Engineer: A tryptophan sits near the end of one of the target's helices, just before an acidic stretch. That site belongs to mitochondrial cytochrome c oxidase subunit 5A, from Bilateria, and the design is an 87-residue minibinder.

The target sequence is: FGLLTFWLSSTLNVLCLTVALASRWYSHGREETDEEFDARWVTYFNKPDIDAWELRKGMNTLIGYDLVPEPKILDAALRACRRLNDLASAIRILEAVKDKAGPHKDIYPYVIQELRPTLDELGISTPEELGLDKL

The starting binder is: PSPEEIIFMLQTMIKIDERLLRANIRLLNHLKRRYKAVAAEAGSEEDEEELAELEEDMAMLRSAIKVLINNIQMLRAMLEEEKRKAQ

Backbone model:
Amino acid sequence: FGLLTFWLSSTLNVLCLTVALASRWYSHGREETDEEFDARWVTYFNKPDIDAWELRKGMNTLIGYDLVPEPKILDAALRACRRLNDLASAIRILEAVKDKAGPHKDIYPYVIQELRPTLDELGISTPEELGLDKL
Amino acid sequence: PSPEEIIFMLQTMIKIDERLLRANIRLLNHLKRRYKAVAAEAGSEEDEEELAELEEDMAMLRSAIKVLINNIQMLRAMLEEEKRKAQ
């Protein structure tokens, strides 16, 4: 019983904050929206004839942002890596996501959970599955 | 309530908090992009005030993310305990 009361109070407080901040910042329409940003990057990596130079340039630019990219962007980038048979780039993307999770180390597992179907379909192992997370 | 009802309740609470966590991460990313855009062209008092507002709001989002992660971890531990009792 005390759990439900605690959870409701905690989650409702966060929800109210999220709605307030979203209203403040999403209502400004001059800049690229989250959806436009995501779509631009998905389109970039889904280019049918993307070559190794374009993949690496896009990856370096994306990694240069101080953010955790949406799973749909990561999905497109990983598929591009598979098309070019570039496992090293796929591992580098996953390592960058782990690093960009920042002080909230547990965000990375949630991202991997979202990407699990993609990783399984493409036959891509995570750095942890390969034992590379300590190197 | 039955063990099955408690398990369902915990699973539902976890799903709600996970979705809210994703929304907060997405909004934090949005604010980070806006911060960099404004900072790159900052030259007015209004721009400096917006940067300060962004910093304050990003700090609140980081705090909310921490709360949600802690709550999800607690709920998952409770869910596993309830599943063991139901065996």

Analyst: That is the target's Trp25, which both binder helices touch. All the structures and outcomes here are computed, with no experiment behind them. Each round is compared with the current lead, initially the starting design.

Engineer: Would the binder bind better or worse after E50F?

Analyst: Neither, the prediction is similar. In the binder's second helix, Glu50 already rests against the target's Trp25, and phenylalanine does the same. An aromatic partner brings no apparent advantage, so the start remains the lead.

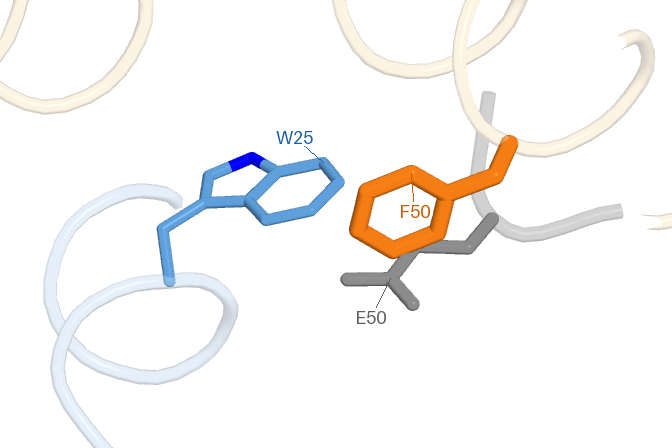
E50F beside target Trp25, with the old side chain gray, the new one orange and target residues blue. Each close-up shows one of several predicted models, with close polar atoms joined by dashes; a bond that most other predictions lack is treated as absent in the text.

Engineer: Would D17N+L20Y+L27V+E53L hurt the binder's grip on the target?

Analyst: Yes, it is predicted to weaken binding. In the first helix, binder Asn17 loses the aspartate's hydrogen bond to target Trp7, Tyr20 gives up target Val14 and Thr18, and the shorter Val27 no longer reaches target Leu21 or Ala22. Binder Leu53 cannot keep the salt bridge to target Arg24. Any of these losses could matter, and the set is dropped.

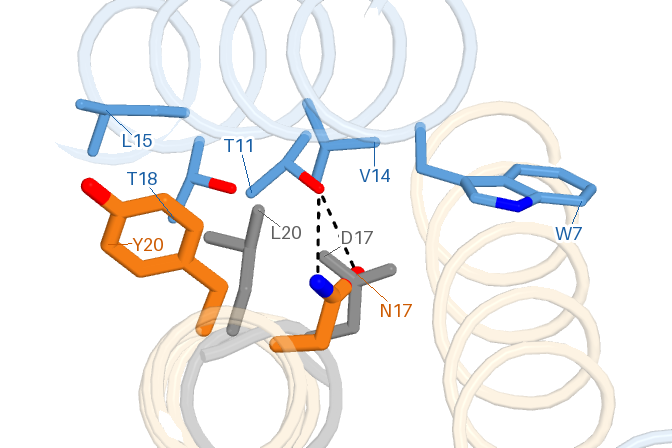
L20Y and D17N with target Trp7, Thr11, Val14, Leu15 and Thr18.

Engineer: Is R22F expected to be affinity-enhancing or affinity-reducing?

Analyst: Expected to be enhancing. Arg22, in the binder's first helix, only grazes target Glu70 and Pro71. Phenylalanine settles against target Tyr110, Val111 and Glu114, probably covering nonpolar surface that suits a ring better than a charge. Binder Glu18 and Arg76 also gain hydrogen bonds to target Gln113. This becomes the current lead.

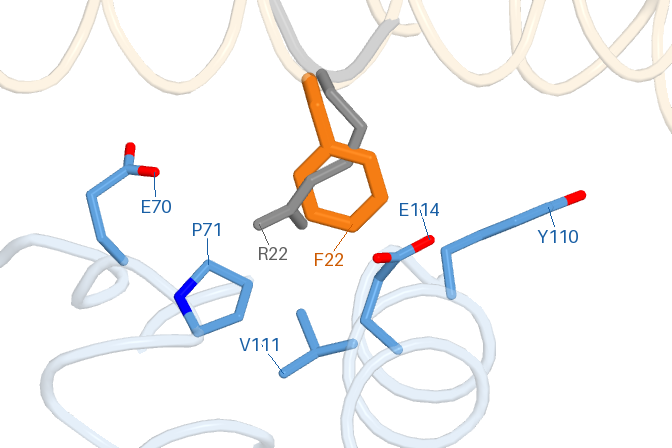
R22F with target Glu70, Pro71, Tyr110, Val111 and Glu114.

Engineer: Does predicted binding get better or worse with K36L+L61E?

Analyst: Neither, it should be similar. Binder Lys36 only brushes target Gly64 and Tyr65, and leucine finds no lasting partner. Binder Glu61 still leans on target Leu21, perhaps through the nonpolar stem of its side chain. Neither mutation is kept.

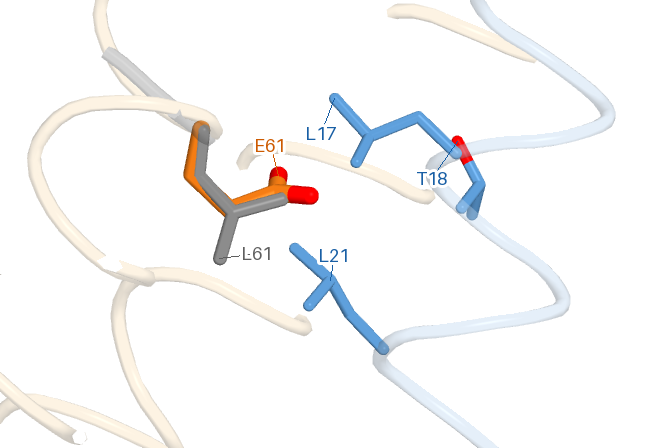
L61E with target Leu17, Thr18 and Leu21.

Engineer: Would A64G loosen the binder's hold?

Analyst: No, modelled binding holds steady. Removing the methyl group nearly ends this second-helix position's contact with target Val14, but binder Val67 picks up that residue, which may compensate. The current lead keeps alanine.

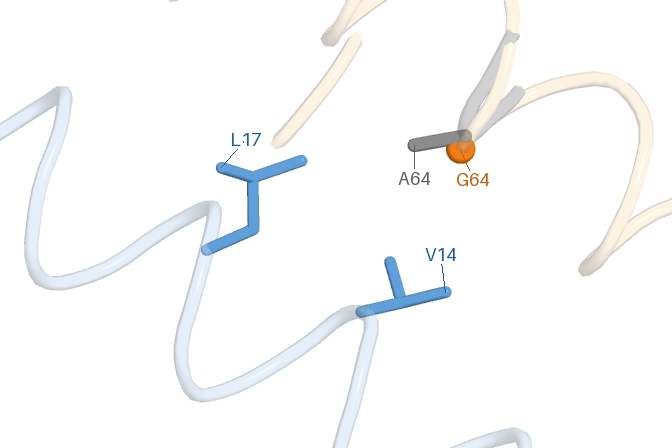
A64G with target Val14 and Leu17.

Engineer: Should we expect F22I+R62H to enhance or reduce affinity?

Analyst: The expectation is a reduction. Binder Ile22 makes no stable contact where the ring lay against target Tyr110, Val111 and Glu114, and binder Ile72 loses Tyr110 too. Binder His62 adds a hydrogen bond to target His104. Losing the ring seems the likelier cause, though the mutations come together, and both are discarded.

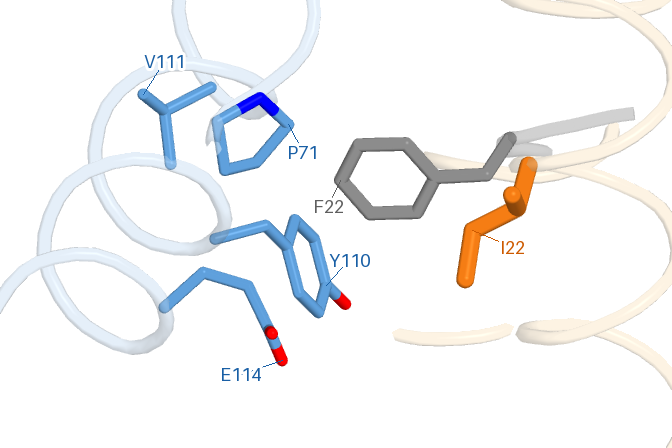
F22I with target Pro71, Tyr110, Val111 and Glu114.

Engineer: Would the binder do better or worse after F22M+I69L?

Analyst: Worse, by the prediction. Binder Met22 touches only target Pro71, so a flexible hydrophobic chain does not reproduce the ring's contacts either. Binder Leu69 retains target Asp106 and Tyr110 and adds Ile107, which again casts suspicion on position 22. The lead is unchanged.

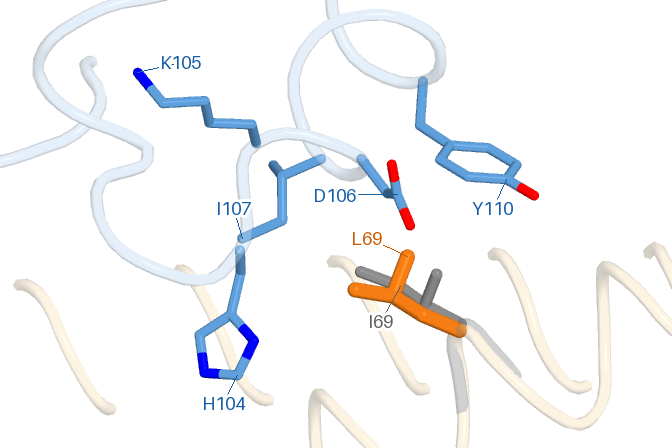
I69L with target His104, Lys105, Asp106, Ile107 and Tyr110.

Engineer: Would L28K+M78A hurt the binder's grip?

Analyst: No, it is predicted to improve it, and the contacts don't explain why. Binder Leu28 scarcely reaches target His104, and lysine has no regular partner. Near the end of the binder's second helix, Ala78 mostly gives up methionine's contact with target Leu3. Both mutations join the current lead.

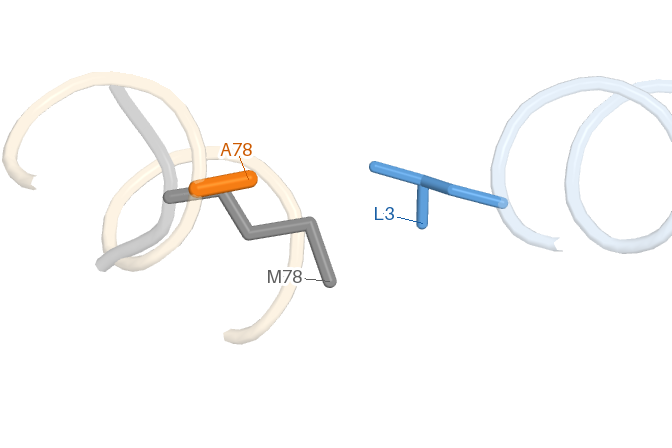
M78A with target Leu3.

Engineer: Is M9A+L27F+I65E+I72R expected to raise or lower affinity?

Analyst: Expected to lower it sharply. Binder Glu65 trades packing against target Ile107 for a hydrogen bond to His104, while binder Arg72 leaves target Tyr110 for a salt bridge with Asp106. Binder Phe27 adds target Trp25, and position 9 has no steady contact either way. Binder Leu21 also loses Tyr110. Charges may be poor substitutes on this hydrophobic patch, but no mutation is isolated and none is kept.

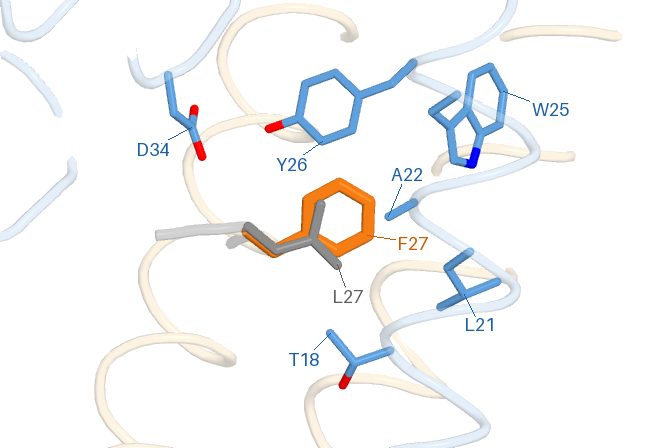
L27F with target Thr18, Leu21, Ala22, Trp25, Tyr26 and Asp34.

Engineer: Does binding come out better or worse with L54Y+L75M?

Analyst: Worse, as modelled. Binder Tyr54 still meets target Trp25, but binder Arg34 and Glu50 lose it, suggesting the larger ring displaces them. Binder Met75 keeps target Trp7 but lets go of Leu3. Both leucines stay in the lead.

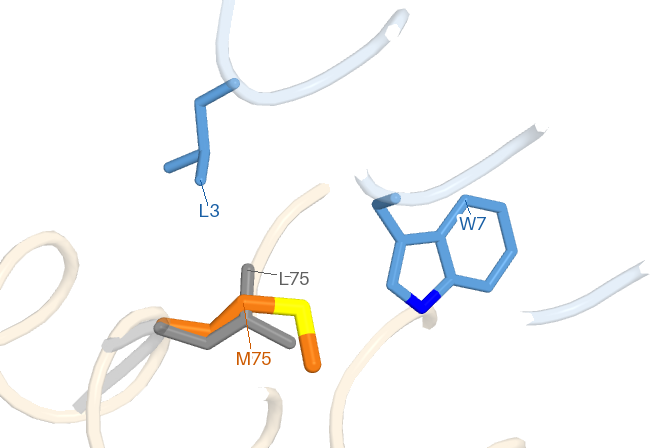
L75M with target Leu3 and Trp7.

Engineer: Would R62D+I69L+I72L+R76K weaken the binder's hold?

Analyst: No, the prediction is a firmer hold. All lie in the binder's second helix. Arg62 has no persistent contact in the current lead, whereas Asp62 packs against target His104 and hydrogen-bonds to it, through the backbone as well. Binder Leu69 and Leu72 preserve the isoleucines' contacts, and Lys76 keeps the bond to target Gln113 while adding packing on Tyr110. The short acidic side chain plausibly suits the histidine, but the credit is shared and all four carry forward.

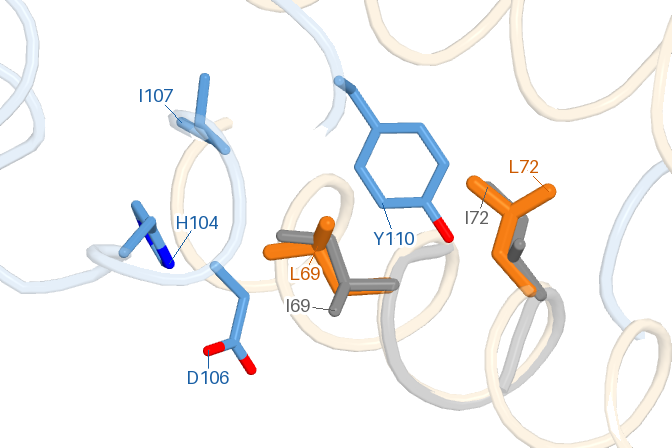
I69L and I72L with target His104, Asp106, Ile107 and Tyr110.

Engineer: Is M74W expected to be affinity-enhancing or affinity-reducing?

Analyst: Expected to be neither. Binder Met74 touches target Phe6, and tryptophan spreads onto Leu3 and Trp7 too. Extra coverage at this end of the interface seems to earn little, so methionine stays.

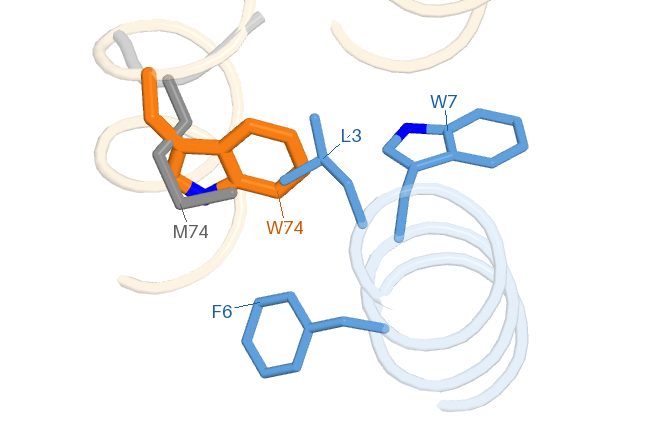
M74W with target Leu3, Phe6 and Trp7.

Engineer: Would the binder bind better or worse after F22R+L31N?

Analyst: Far worse, the prediction says. Binder Arg22 forms salt bridges with target Glu70 and Glu114 but abandons Tyr110 and Val111. The polar Asn31 loses leucine's contact with target Trp25, and binder Leu20 slips off target Val14 and Thr18. The charge pairs apparently cannot repay the lost packing, and the lead stands.

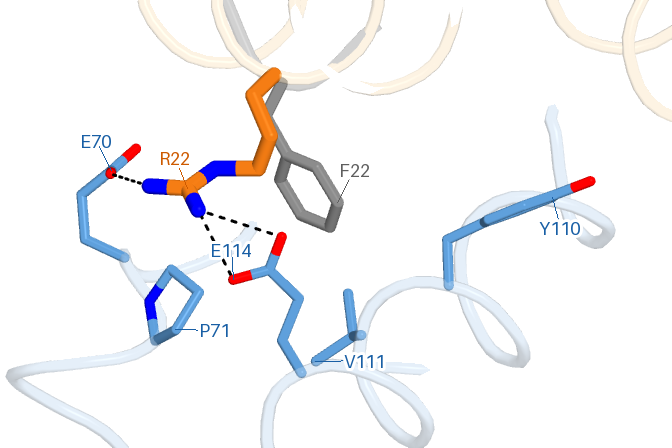
F22R with target Glu70, Pro71, Tyr110, Val111 and Glu114.

Engineer: Would L31A+D62Q hurt the binder's grip?

Analyst: Yes, predicted binding weakens greatly. Binder Ala31 still touches target Trp25, with a much smaller side chain, and binder Gln62 rests on target His104 without the hydrogen bonds. Binder Leu27 also shifts away from target Leu21 and Tyr26. Either mutation could be responsible, and neither is adopted.

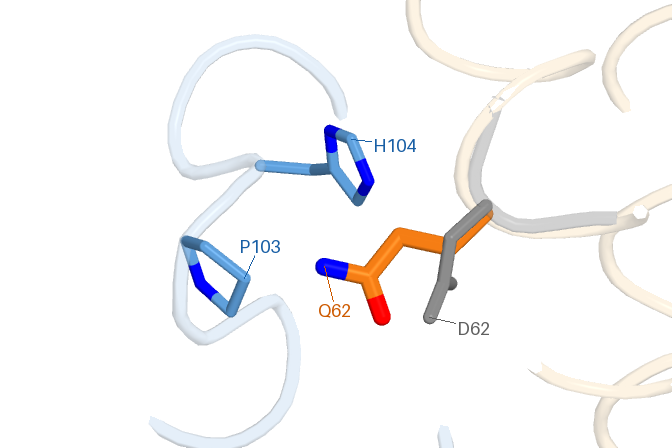
D62Q with target Pro103 and His104.

Engineer: Do you expect I25F+K28Y+K32F+I65V to enhance or reduce affinity?

Analyst: A large reduction is expected. Binder Phe25 loses target Val68, and the smaller Val65 loses target Ile107. Binder Phe32 gives up lysine's hydrogen bond to the backbone of target Asp66, while Tyr28 finds no steady partner. Binder Arg26 loses its salt bridge with target Asp34 and ends up near the like-charged target Lys72. The fit seems broadly disturbed, so the set is dropped.

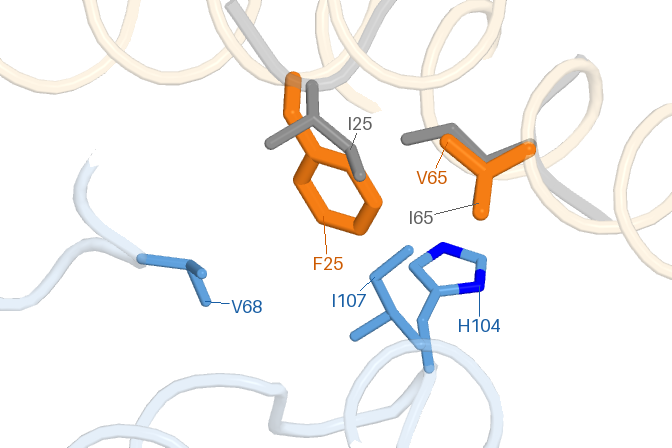
I25F and I65V with target Val68, His104 and Ile107.

Engineer: Is binding better or worse after R34M?

Analyst: Neither, it is predicted to be similar. Binder Met34 keeps the packing against target Trp25 and His28 but loses the salt bridge with Glu31, suggesting that this charge pair is dispensable. The current lead keeps arginine.

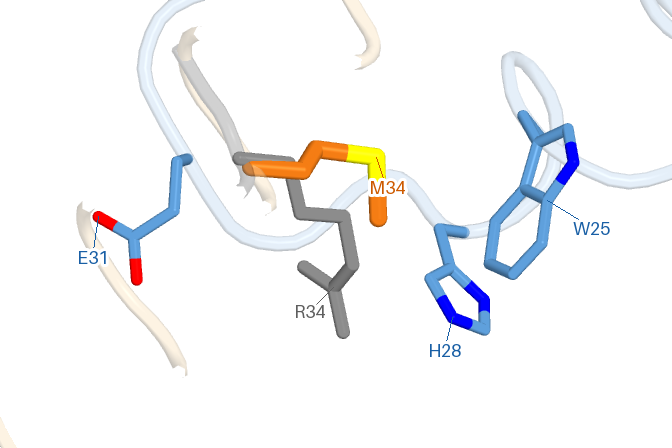
R34M with target Trp25, His28 and Glu31.

Engineer: Which design comes out best overall?

Analyst: The one carrying R22F+L28K+R62D+I69L+I72L+R76K+M78A. It is predicted to bind far better than the start, with a confidently modelled interface.

Its sequence is: PSPEEIIFMLQTMIKIDERLLFANIRLKNHLKRRYKAVAAEAGSEEDEEELAELEEDMAMLDSAIKVLLNNLQMLKAALEEEKRKAQ

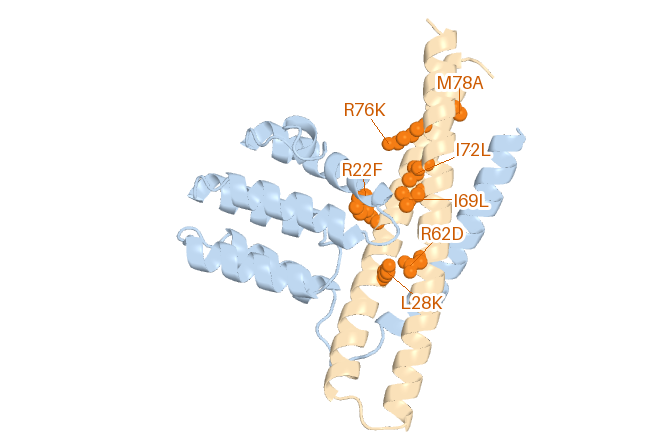
The whole final complex, with the target pale blue, the binder pale orange and side chains that differ from the start as orange spheres.

Engineer: What does this target want from a binder?

Analyst: The predictions favor hydrophobic cover around the target's Ile107, Tyr110 and Val111. The clearest case is phenylalanine at binder position 22, the only mutation that improves the prediction when made alone. Beside it, they favor isoleucines at binder positions 25 and 65 and leucines at 21, 69 and 72.

Along the target helix from Trp7 to Trp25, the favored design keeps binder leucines at 20, 27, 31, 54 and 75. Its polar anchors include binder Asp17 on target Trp7 and Thr11, Asp62 on target His104, Lys76 on target Gln113, and Arg26 among the target's acidic Asp34, Glu35, Asp38 and Glu70. These preferences are less certain, since they come from combined mutations or from contacts alone.

Binder positions 34, 50, 64 and 74 tolerate the substitutions tried, without predicted gain. The predictions argue against trading hydrophobic packing for charge pairs near target Tyr110, against shrinking binder Leu31 or making it polar, and against assuming that a bigger aromatic side chain will help simply because it touches more of the target.